Designing a minibinder against an Actinomycetes polyketide synthase

The target is a polyketide synthase from Actinomycetes, possibly a single domain of it: MVFWTPYTHRKGSSVYRTLIVARMDPGDAGAVAEAFARSDQTELPRMLGVHGRALFRFHDLYFHLVESRNEIAAPLDRVREHPLFTGLSSELARFVSPFSPDWQGPRDAMAQCFYTWESAESERATASPVARPASPGGR

The starting design is a minibinder of 94 residues: SREVERLMRLLEELIAFAERQNKAHRVFKDRLEELYEELRRRGPGLELLEALLSAVQSYESFMKWVFPKAAEEAGPLIEEIKRRLERMIREARR

Computed backbone of the complex, before any changes:
């Protein structure tokens, strides 16, 4: 039986990555980027623990990579009625739509992570020069 | 039958509601339309009624998460549809 983490993987000590997948007309990418640029100047990223974001377009597909201090599903649940979240969601709704009608929550838009890899050099760069950390971590 | 005709009118209202929204609602509208046409063509089978209930619940969940004002606006309509579907499913299982 193979185990995998559907939402994120941890890099070093404090980075989670979440990939959100949806549909978007390719011509709407500019408007979507502007909506996030405005939202990223608010408190919302800090409330979610988000410190990095990248948006990708491929044909009519939209990919949203989120980098965060913590797994984001629980913080999303806490802010779901917050005006900054609902305001952003309302703006995005004109352009971004769910991939599937089988939808019960935001997790249904999140891709499952089924493989991660970090080079030994990347791990060494985050570790203290004094010693290998006491946290050899599977991650 | 009168029960099916009443359900179909309520589904038409929900589909029209979804069409007035933005494109994010479209995948749910399209699924509801697909199942509505199947209901009109074949009548109420258990599997179809269960698929309708699932589709309505998914659309409701999406709106509650993403568009709470839309969820509030469609709330009474959705509750009536779910109530009728649940009753029809119970009757179909007897």
């Amino acid at each position: 039986m193979v185990f995998w983490t559907p939402y994120t993987h941890r890099k070093g000590s404090s980075v989670y990555r979440t990939l959100i997948v949806a549909r978007m007309d390719p011509g709407d990418a500019g408007a979507v980027a502007e909506a996030f640029a405005r939202s990223d100047q608010t408190e919302l990223p800090r409330m979610l623990g988000v410190h990095g974001r990248a948006l990708f377009r491929f044909h009519d597909l939209y990919f949203h990579l989120v980098e965060s201090r913590n797994e984001i599903a629980a913080p999303l649940d806490r802010v779901r009625e917050h005006p900054l979240f609902t305001g952003l969601s309302s703006e995005l709704a004109r352009f971004v739509s769910p991939f599937s009608p089988d939808w019960q929550g935001p997790r249904d838009a999140m891709a499952q992570c089924f493989y991660t890899w970090e080079s030994a050099e990347s791990e060494r760069a985050t570790a203290s020069p004094v010693a290998r950390p006491a946290s050899p971590g599977g991650r | 039958s009168r029960e099916v005709e009443r359900l179909m009118r309520l589904l038409e209202e929900l589909i029209a509601f979804a069409e007035r929204q933005n494109k994010a609602h479209r995948v749910f509208k399209d699924r509801l339309e697909e199942l509505y046409e199947e209901l009109r063509r074949r009548g109420p089978g258990l599997e179809l009624l269960e698929a309708l209930l699932s589709a309505v619940q998914s659309y409701e969940s999406f709106m509650k998460w993403v568009f709470p004002k839309a969820a509030e606006e469609a709330g009474p309509l959705i509750e009536e549809i779910k109530r009728r579907l649940e009753r029809m499913i119970r009757e179909a299982r007897r």

Nothing here is measured by experiment; structures and binding outcomes alike are computational predictions.

1. Taken alone, R31→K may well make the binder hold the target less tightly, by prediction, than the starting design, our first incumbent (the best design so far). R31, in the binder's second helix, lies against target P101. Lysine keeps the charge but lacks the flat guanidinium group, which may suit a proline ring better. The candidate cannot be placed reliably on the target, so the lysine's contacts are unknown.

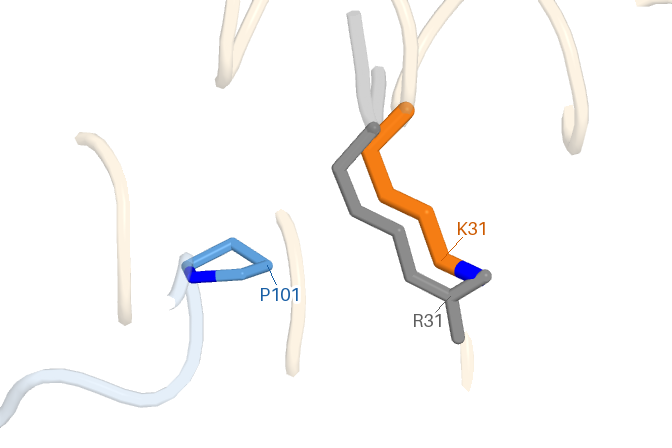
R31→K near target P101, overlaid on the earlier design's pose, with the old side chain gray, the new one orange and the target blue. Here and below, any dashes link polar atoms that lie close in one sampled model; the description keeps to bonds found in a majority of the models.

2. Relative to the incumbent, F28→T makes a poorer predicted binder. Binder F28, also in helix 2, rests against target P98, P101 and W103. The candidate has no dependable docked structure, but a small, polar threonine probably cannot cover these three rings as phenylalanine does.

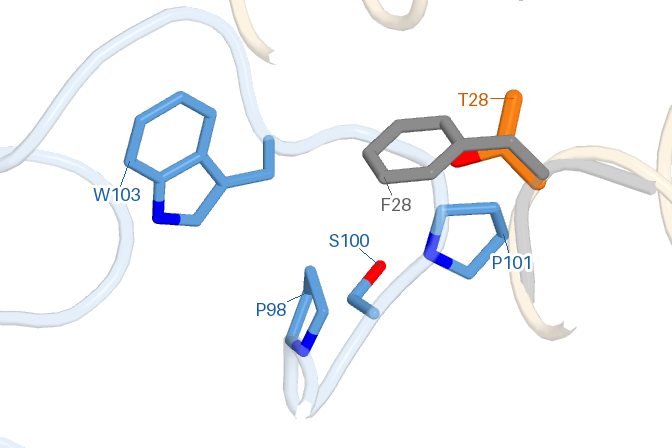
F28→T with target P98, S100, P101 and W103.

3. Benchmarked against the incumbent, the K23→R candidate ranks lower for predicted binding. Binder K23, at the start of helix 2, forms salt bridges with target D25 and D28 and touches R94 and F95. Arginine is also positive, so its bulkier tip may fit less well in this version of the binder. The candidate's placement is too uncertain to check that idea.

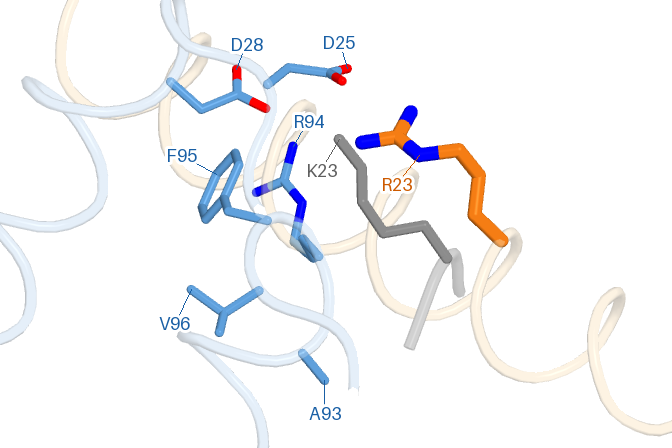
K23→R, overlaid on the earlier pose, with target D25, D28, R94 and F95.

4. With V27→I, the modelled interaction with the target suffers. Binder V27, in helix 2, meets the target loop at P98, S100 and P101. Isoleucine adds only one carbon, yet no trustworthy binding arrangement emerges. One reading is that this spot has little room for extra bulk. The starting design remains the incumbent.

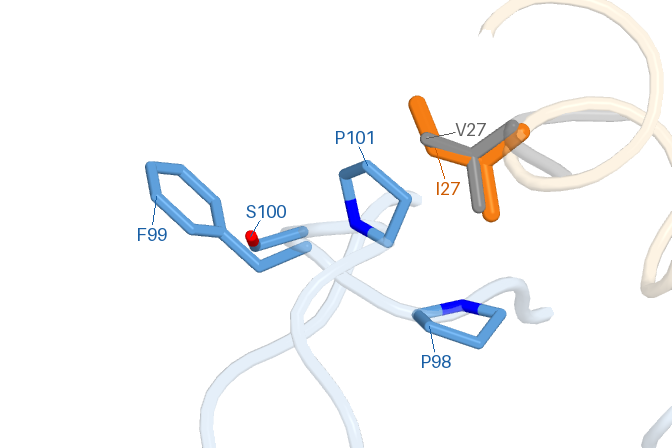
V27→I beside target P98, F99, S100 and P101.

5. V27→P + V66→F improves predicted binding. Binder P27 keeps valine's contacts with target P98 and P101 and trades S100 for S97, which binder A24 stops touching. In helix 3, V66 only grazes target S89, whereas F66 reaches F85, S89 and W103. A compact ring plausibly suits the target loop, while phenylalanine fills space between aromatic neighbours, but this comparison cannot divide the credit. Both replacements pass into the new incumbent.

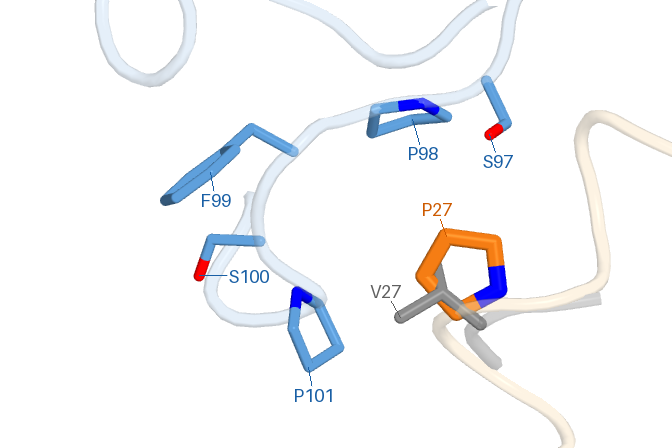
V27→P beside target residues S97 through P101.

6. Here P27→E + S61→D lowers predicted binding sharply. In the incumbent, P27 sits against target S97, P98 and P101, and S61, in helix 3, against W103 and Q104. The candidate cannot be docked with confidence. Both replacements put carboxylates beside uncharged partners, where shedding water could be costly, and either or both may be responsible.

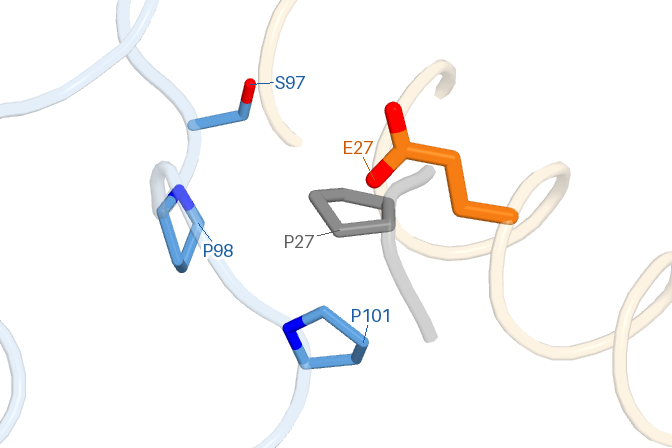
P27→E, overlaid on the earlier pose, with target S97, P98 and P101.

7. Taken alone, the F67→E candidate may well bind more tightly than the incumbent, according to the prediction, and it takes over. F67, in a binder loop, leans on target A93, while E67 only brushes S90 and A93. Binder K23 also loses touch with target F95, and binder W65 with F85. These contacts do not explain the gain, though glutamate may be more comfortable than phenylalanine if the position is partly exposed to water.

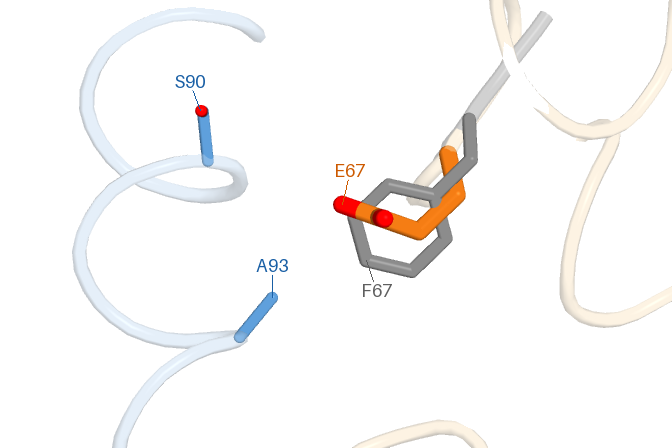
F67→E with target S90 and A93.

8. Relative to the incumbent, P27→F + S58→W gives a far poorer predicted binder. Binder P27 fits against target S97, P98 and P101, while S58, in helix 3, touches target W103 and hydrogen-bonds to its backbone. No reliable complex is found for the candidate. Large aromatic groups may crowd these close approaches, and the serine hydroxyl is gone, but the two replacements cannot be judged separately.

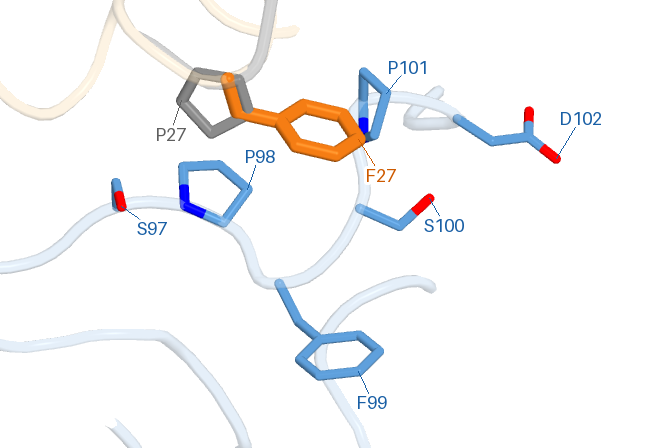
P27→F, overlaid on the earlier pose, with target residues S97 through D102.

9. Benchmarked against the incumbent, K23→E + R31→K ranks lower for computed binding. Binder K23 has a salt bridge with target D28 and a contact with R94; E23 loses the bridge and merely skims A93, R94, F95 and S97. Binder K31 still meets target P101, and W65 regains target F85. Reversing a charge beside an aspartate is a likely cost, although R31→K is unfavorable by itself in candidate 1 and may contribute.

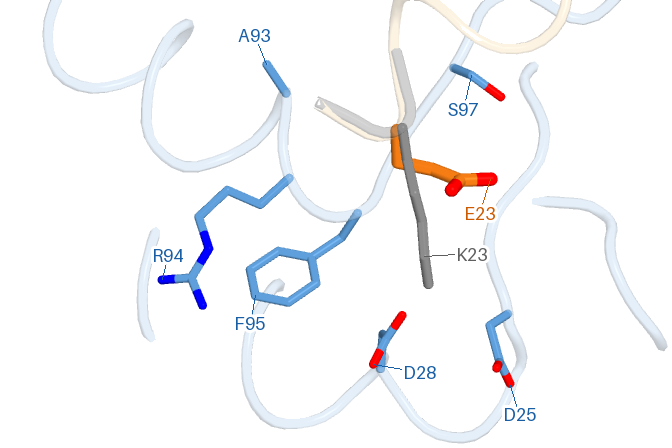
K23→E with target D25, D28, A93, R94, F95 and S97.

10. With A74→S, the predicted interaction is essentially unaffected. Position 74 lies in binder helix 4, and neither alanine nor serine makes a lasting contact with the target. The added hydroxyl presumably has nothing to offer the interface, and the incumbent keeps alanine.

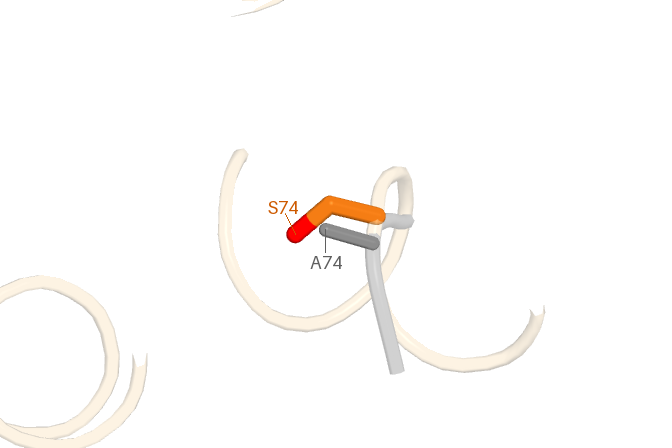
A74→S, with no target residue near enough to be drawn.

11. P27→K + K64→R greatly weakens predicted binding. Binder K27 gives up proline's contacts with target S97, P98 and P101 and instead lies against the target's R23, bringing positive charges together. In helix 3, binder K64 has a faint contact with target R80 that R64 does not sustain, while W65 picks up target F85. Lost packing and repulsion at position 27 are the likelier causes, though this pair alone cannot establish that.

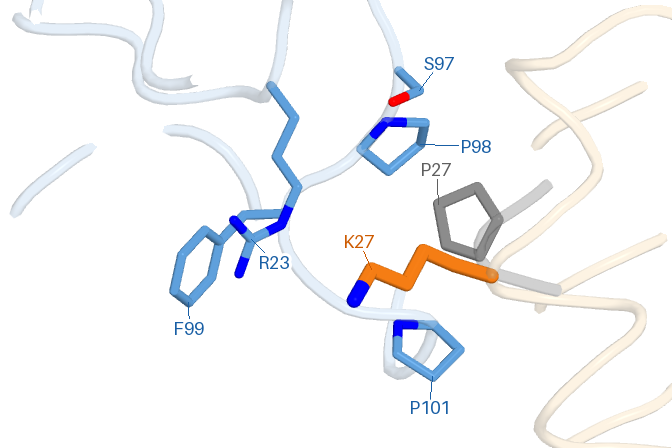
P27→K with target R23, S97, P98, F99 and P101.

12. Here F66→L keeps predicted binding about steady. Leucine reaches target F85 and W103 just as binder F66 does, although binder K23 loses its contact with target R94. This suggests that position 66 needs a sizeable hydrophobic group, which need not be aromatic. With no clear gain, the incumbent retains F66.

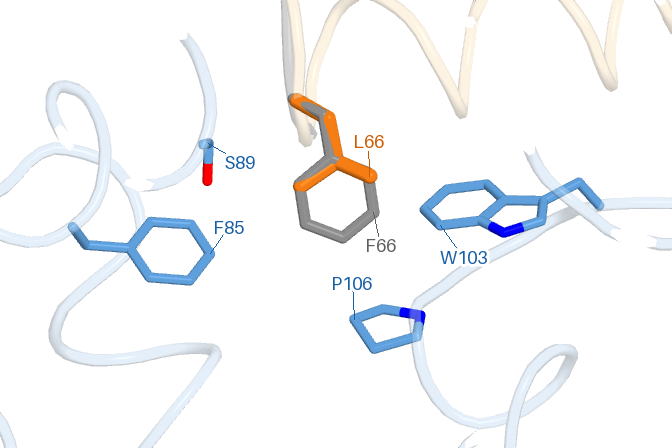
F66→L with target F85, S89, W103 and P106.

13. Taken alone, the K64→R candidate may well bind about as tightly as the incumbent, by prediction, and it is not adopted. Either side chain makes only glancing contact with target R80, and binder W65 again gains target F85. Because this isolates one half of candidate 11, it points to P27→K as the main source of that large loss.

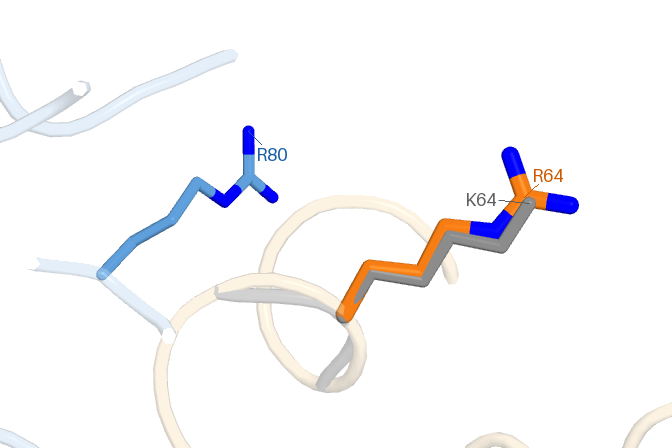
K64→R beside target R80.

14. Relative to the incumbent, F66→G makes a far poorer binder in the prediction. Binder F66 spans target F85 and W103, whereas glycine holds no stable contact, and a new touch between binder W65 and target F85 does not compensate. Removing the side chain probably leaves a hydrophobic gap, and glycine may also loosen helix 3. Compare leucine, which preserves both contacts and is tolerated.

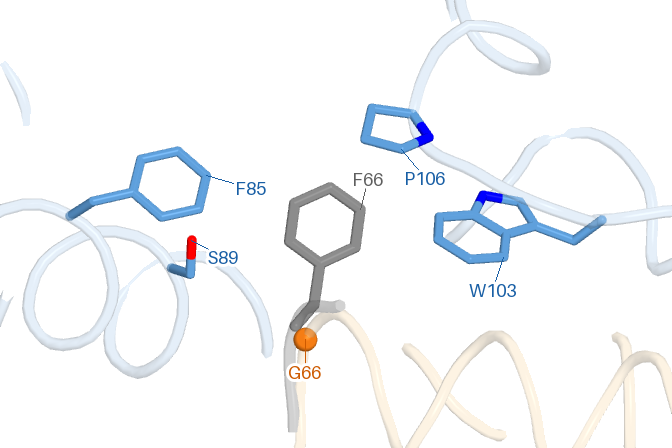
F66→G with target F85, S89, W103 and P106.

15. Benchmarked against the incumbent, P27→I + F66→V ranks far lower for predicted binding. Binder I27 keeps target P98 and P101 but exchanges S97 for S100, and V66 reaches only S89 in place of F85 and W103. Elsewhere, binder A24 gains target S97, W65 gains F85, and S61 hydrogen-bonds to Q104. These additions apparently cannot offset a shorter side chain at 66, a bulkier one at 27, or both.

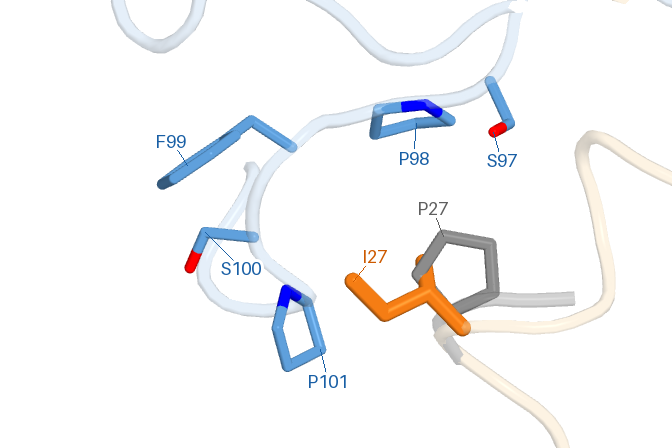
P27→I beside target residues S97 through P101.

16. With N22→P, the predicted interaction benefits, and this candidate becomes the incumbent. Position 22, in the binder loop just before helix 2, touches target A93 as either residue. The new contacts appear elsewhere: binder F66 adds target S89, and E67 settles against A93. Proline restricts the backbone, so it may steady the entry to the helix and help seat the surrounding surface.

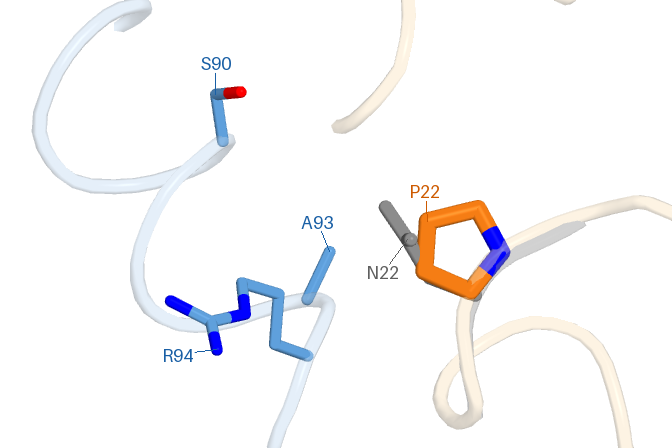
N22→P with target S90, A93 and R94.

17. K23→R has no appreciable effect on predicted binding. Binder K23 now forms salt bridges with target D25 and D28, plus a backbone-to-backbone hydrogen bond with A93. Arginine keeps the D25 bridge and the hydrogen bond, loses D28 and gains contact with F95, perhaps an even trade. Lysine stays. The same replacement is unfavorable in candidate 3, so its effect seems to depend on the rest of the binder.

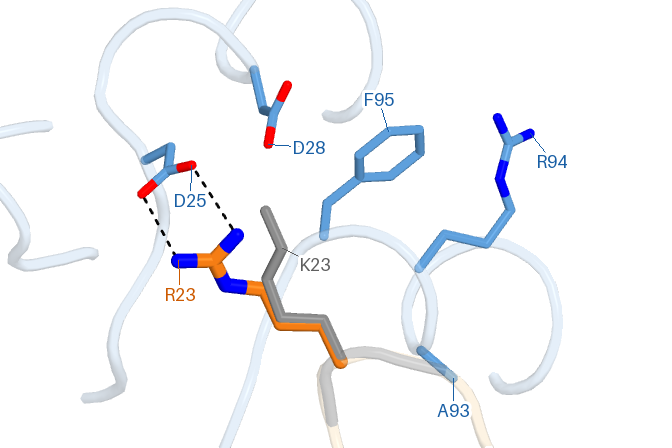
K23→R with target D25, D28, A93, R94 and F95.

18. Here S58→R + F66→V lowers predicted binding. Binder S58 touches target W103 and hydrogen-bonds to the backbone at P101 and W103; R58 instead bonds to the D102 backbone and lies along D102 and Q104. Binder V66 retains target S89 and W103 but loses F85. Meanwhile, binder S61 and E67 gain hydrogen bonds to the target's Q104 backbone and S90, respectively, and binder W65 meets target G105. The lost contacts may matter more than the new ones, but neither replacement is isolated.

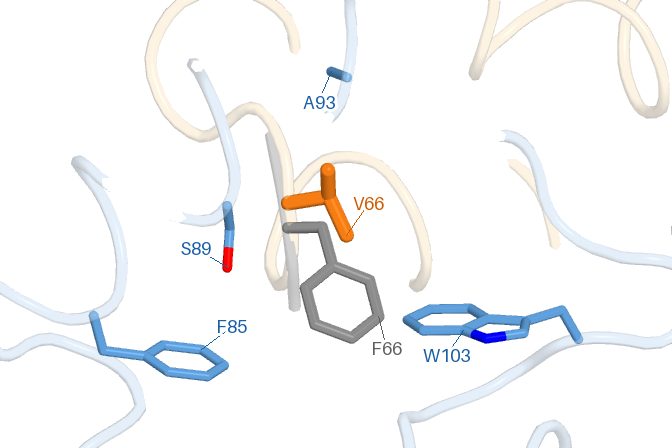
F66→V with target F85, S89, A93 and W103.

19. Taken alone, the S61→Y candidate may well match the incumbent in predicted affinity. Serine and tyrosine at this helix 3 position both contact target W103 and Q104. There seems to be room for the ring, but it finds no new partner, and the incumbent keeps serine.

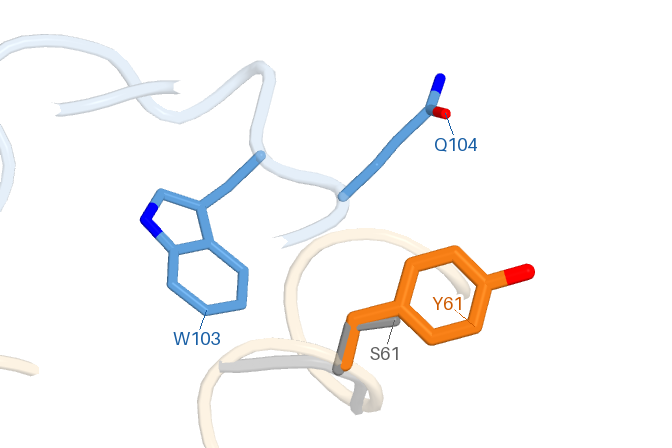
S61→Y with target W103 and Q104.

The best design overall is candidate 16, which carries N22→P + V27→P + V66→F + F67→E. Its predicted binding is far better than that of the starting design, and its interface is modelled with confidence.

Its sequence is: SREVERLMRLLEELIAFAERQPKAHRPFKDRLEELYEELRRRGPGLELLEALLSAVQSYESFMKWFEPKAAEEAGPLIEEIKRRLERMIREARR

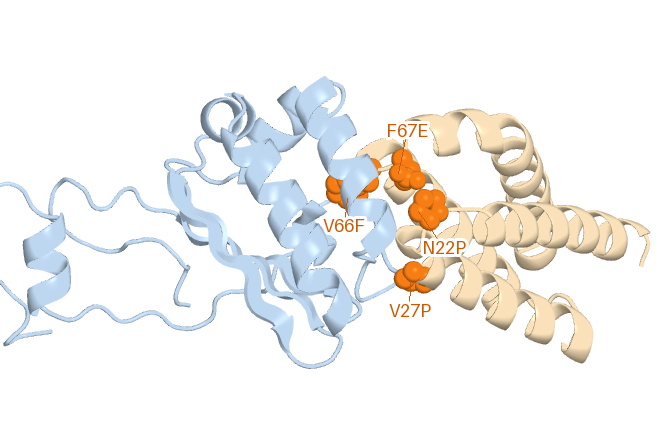
The whole final complex, with the target pale blue, the binder pale orange and the side chains that differ from the start as orange spheres.

The predictions favor a binder that covers the rings of target P98, P101, W103 and F85 with hydrophobic side chains. Binder F28 and F62 share target P98 and W103, while binder W65 spreads over L76, D77, R80, F85 and P106; the roles of F62 and W65 rest on contacts alone, since neither is varied. Binder position 66 needs enough reach to meet both F85 and W103. Phenylalanine and leucine provide it, whereas glycine and the candidates returning to valine fare worse.

Close to the target loop, the predictions favor compact binder residues: proline at 27, and serine at 58 for hydrogen bonds to the target backbone. Every candidate that replaces P27 with something larger or charged fares far worse, although each carries a second replacement. Arginine is preferred to lysine at binder position 31, against target P101.

Around target A93, the favored binder has proline at 22, backbone hydrogen bonds from K23 and A24, and glutamate rather than phenylalanine at 67, with the positive charge at 23 facing target D25 and D28. Tyrosine at 61, arginine at 64 and serine at 74 are tolerated without benefit. For predicted binding, the changes to avoid are small side chains at binder positions 28 and 66, extra bulk or charge at 27, and probably a large residue at 58 or an acidic one at 23.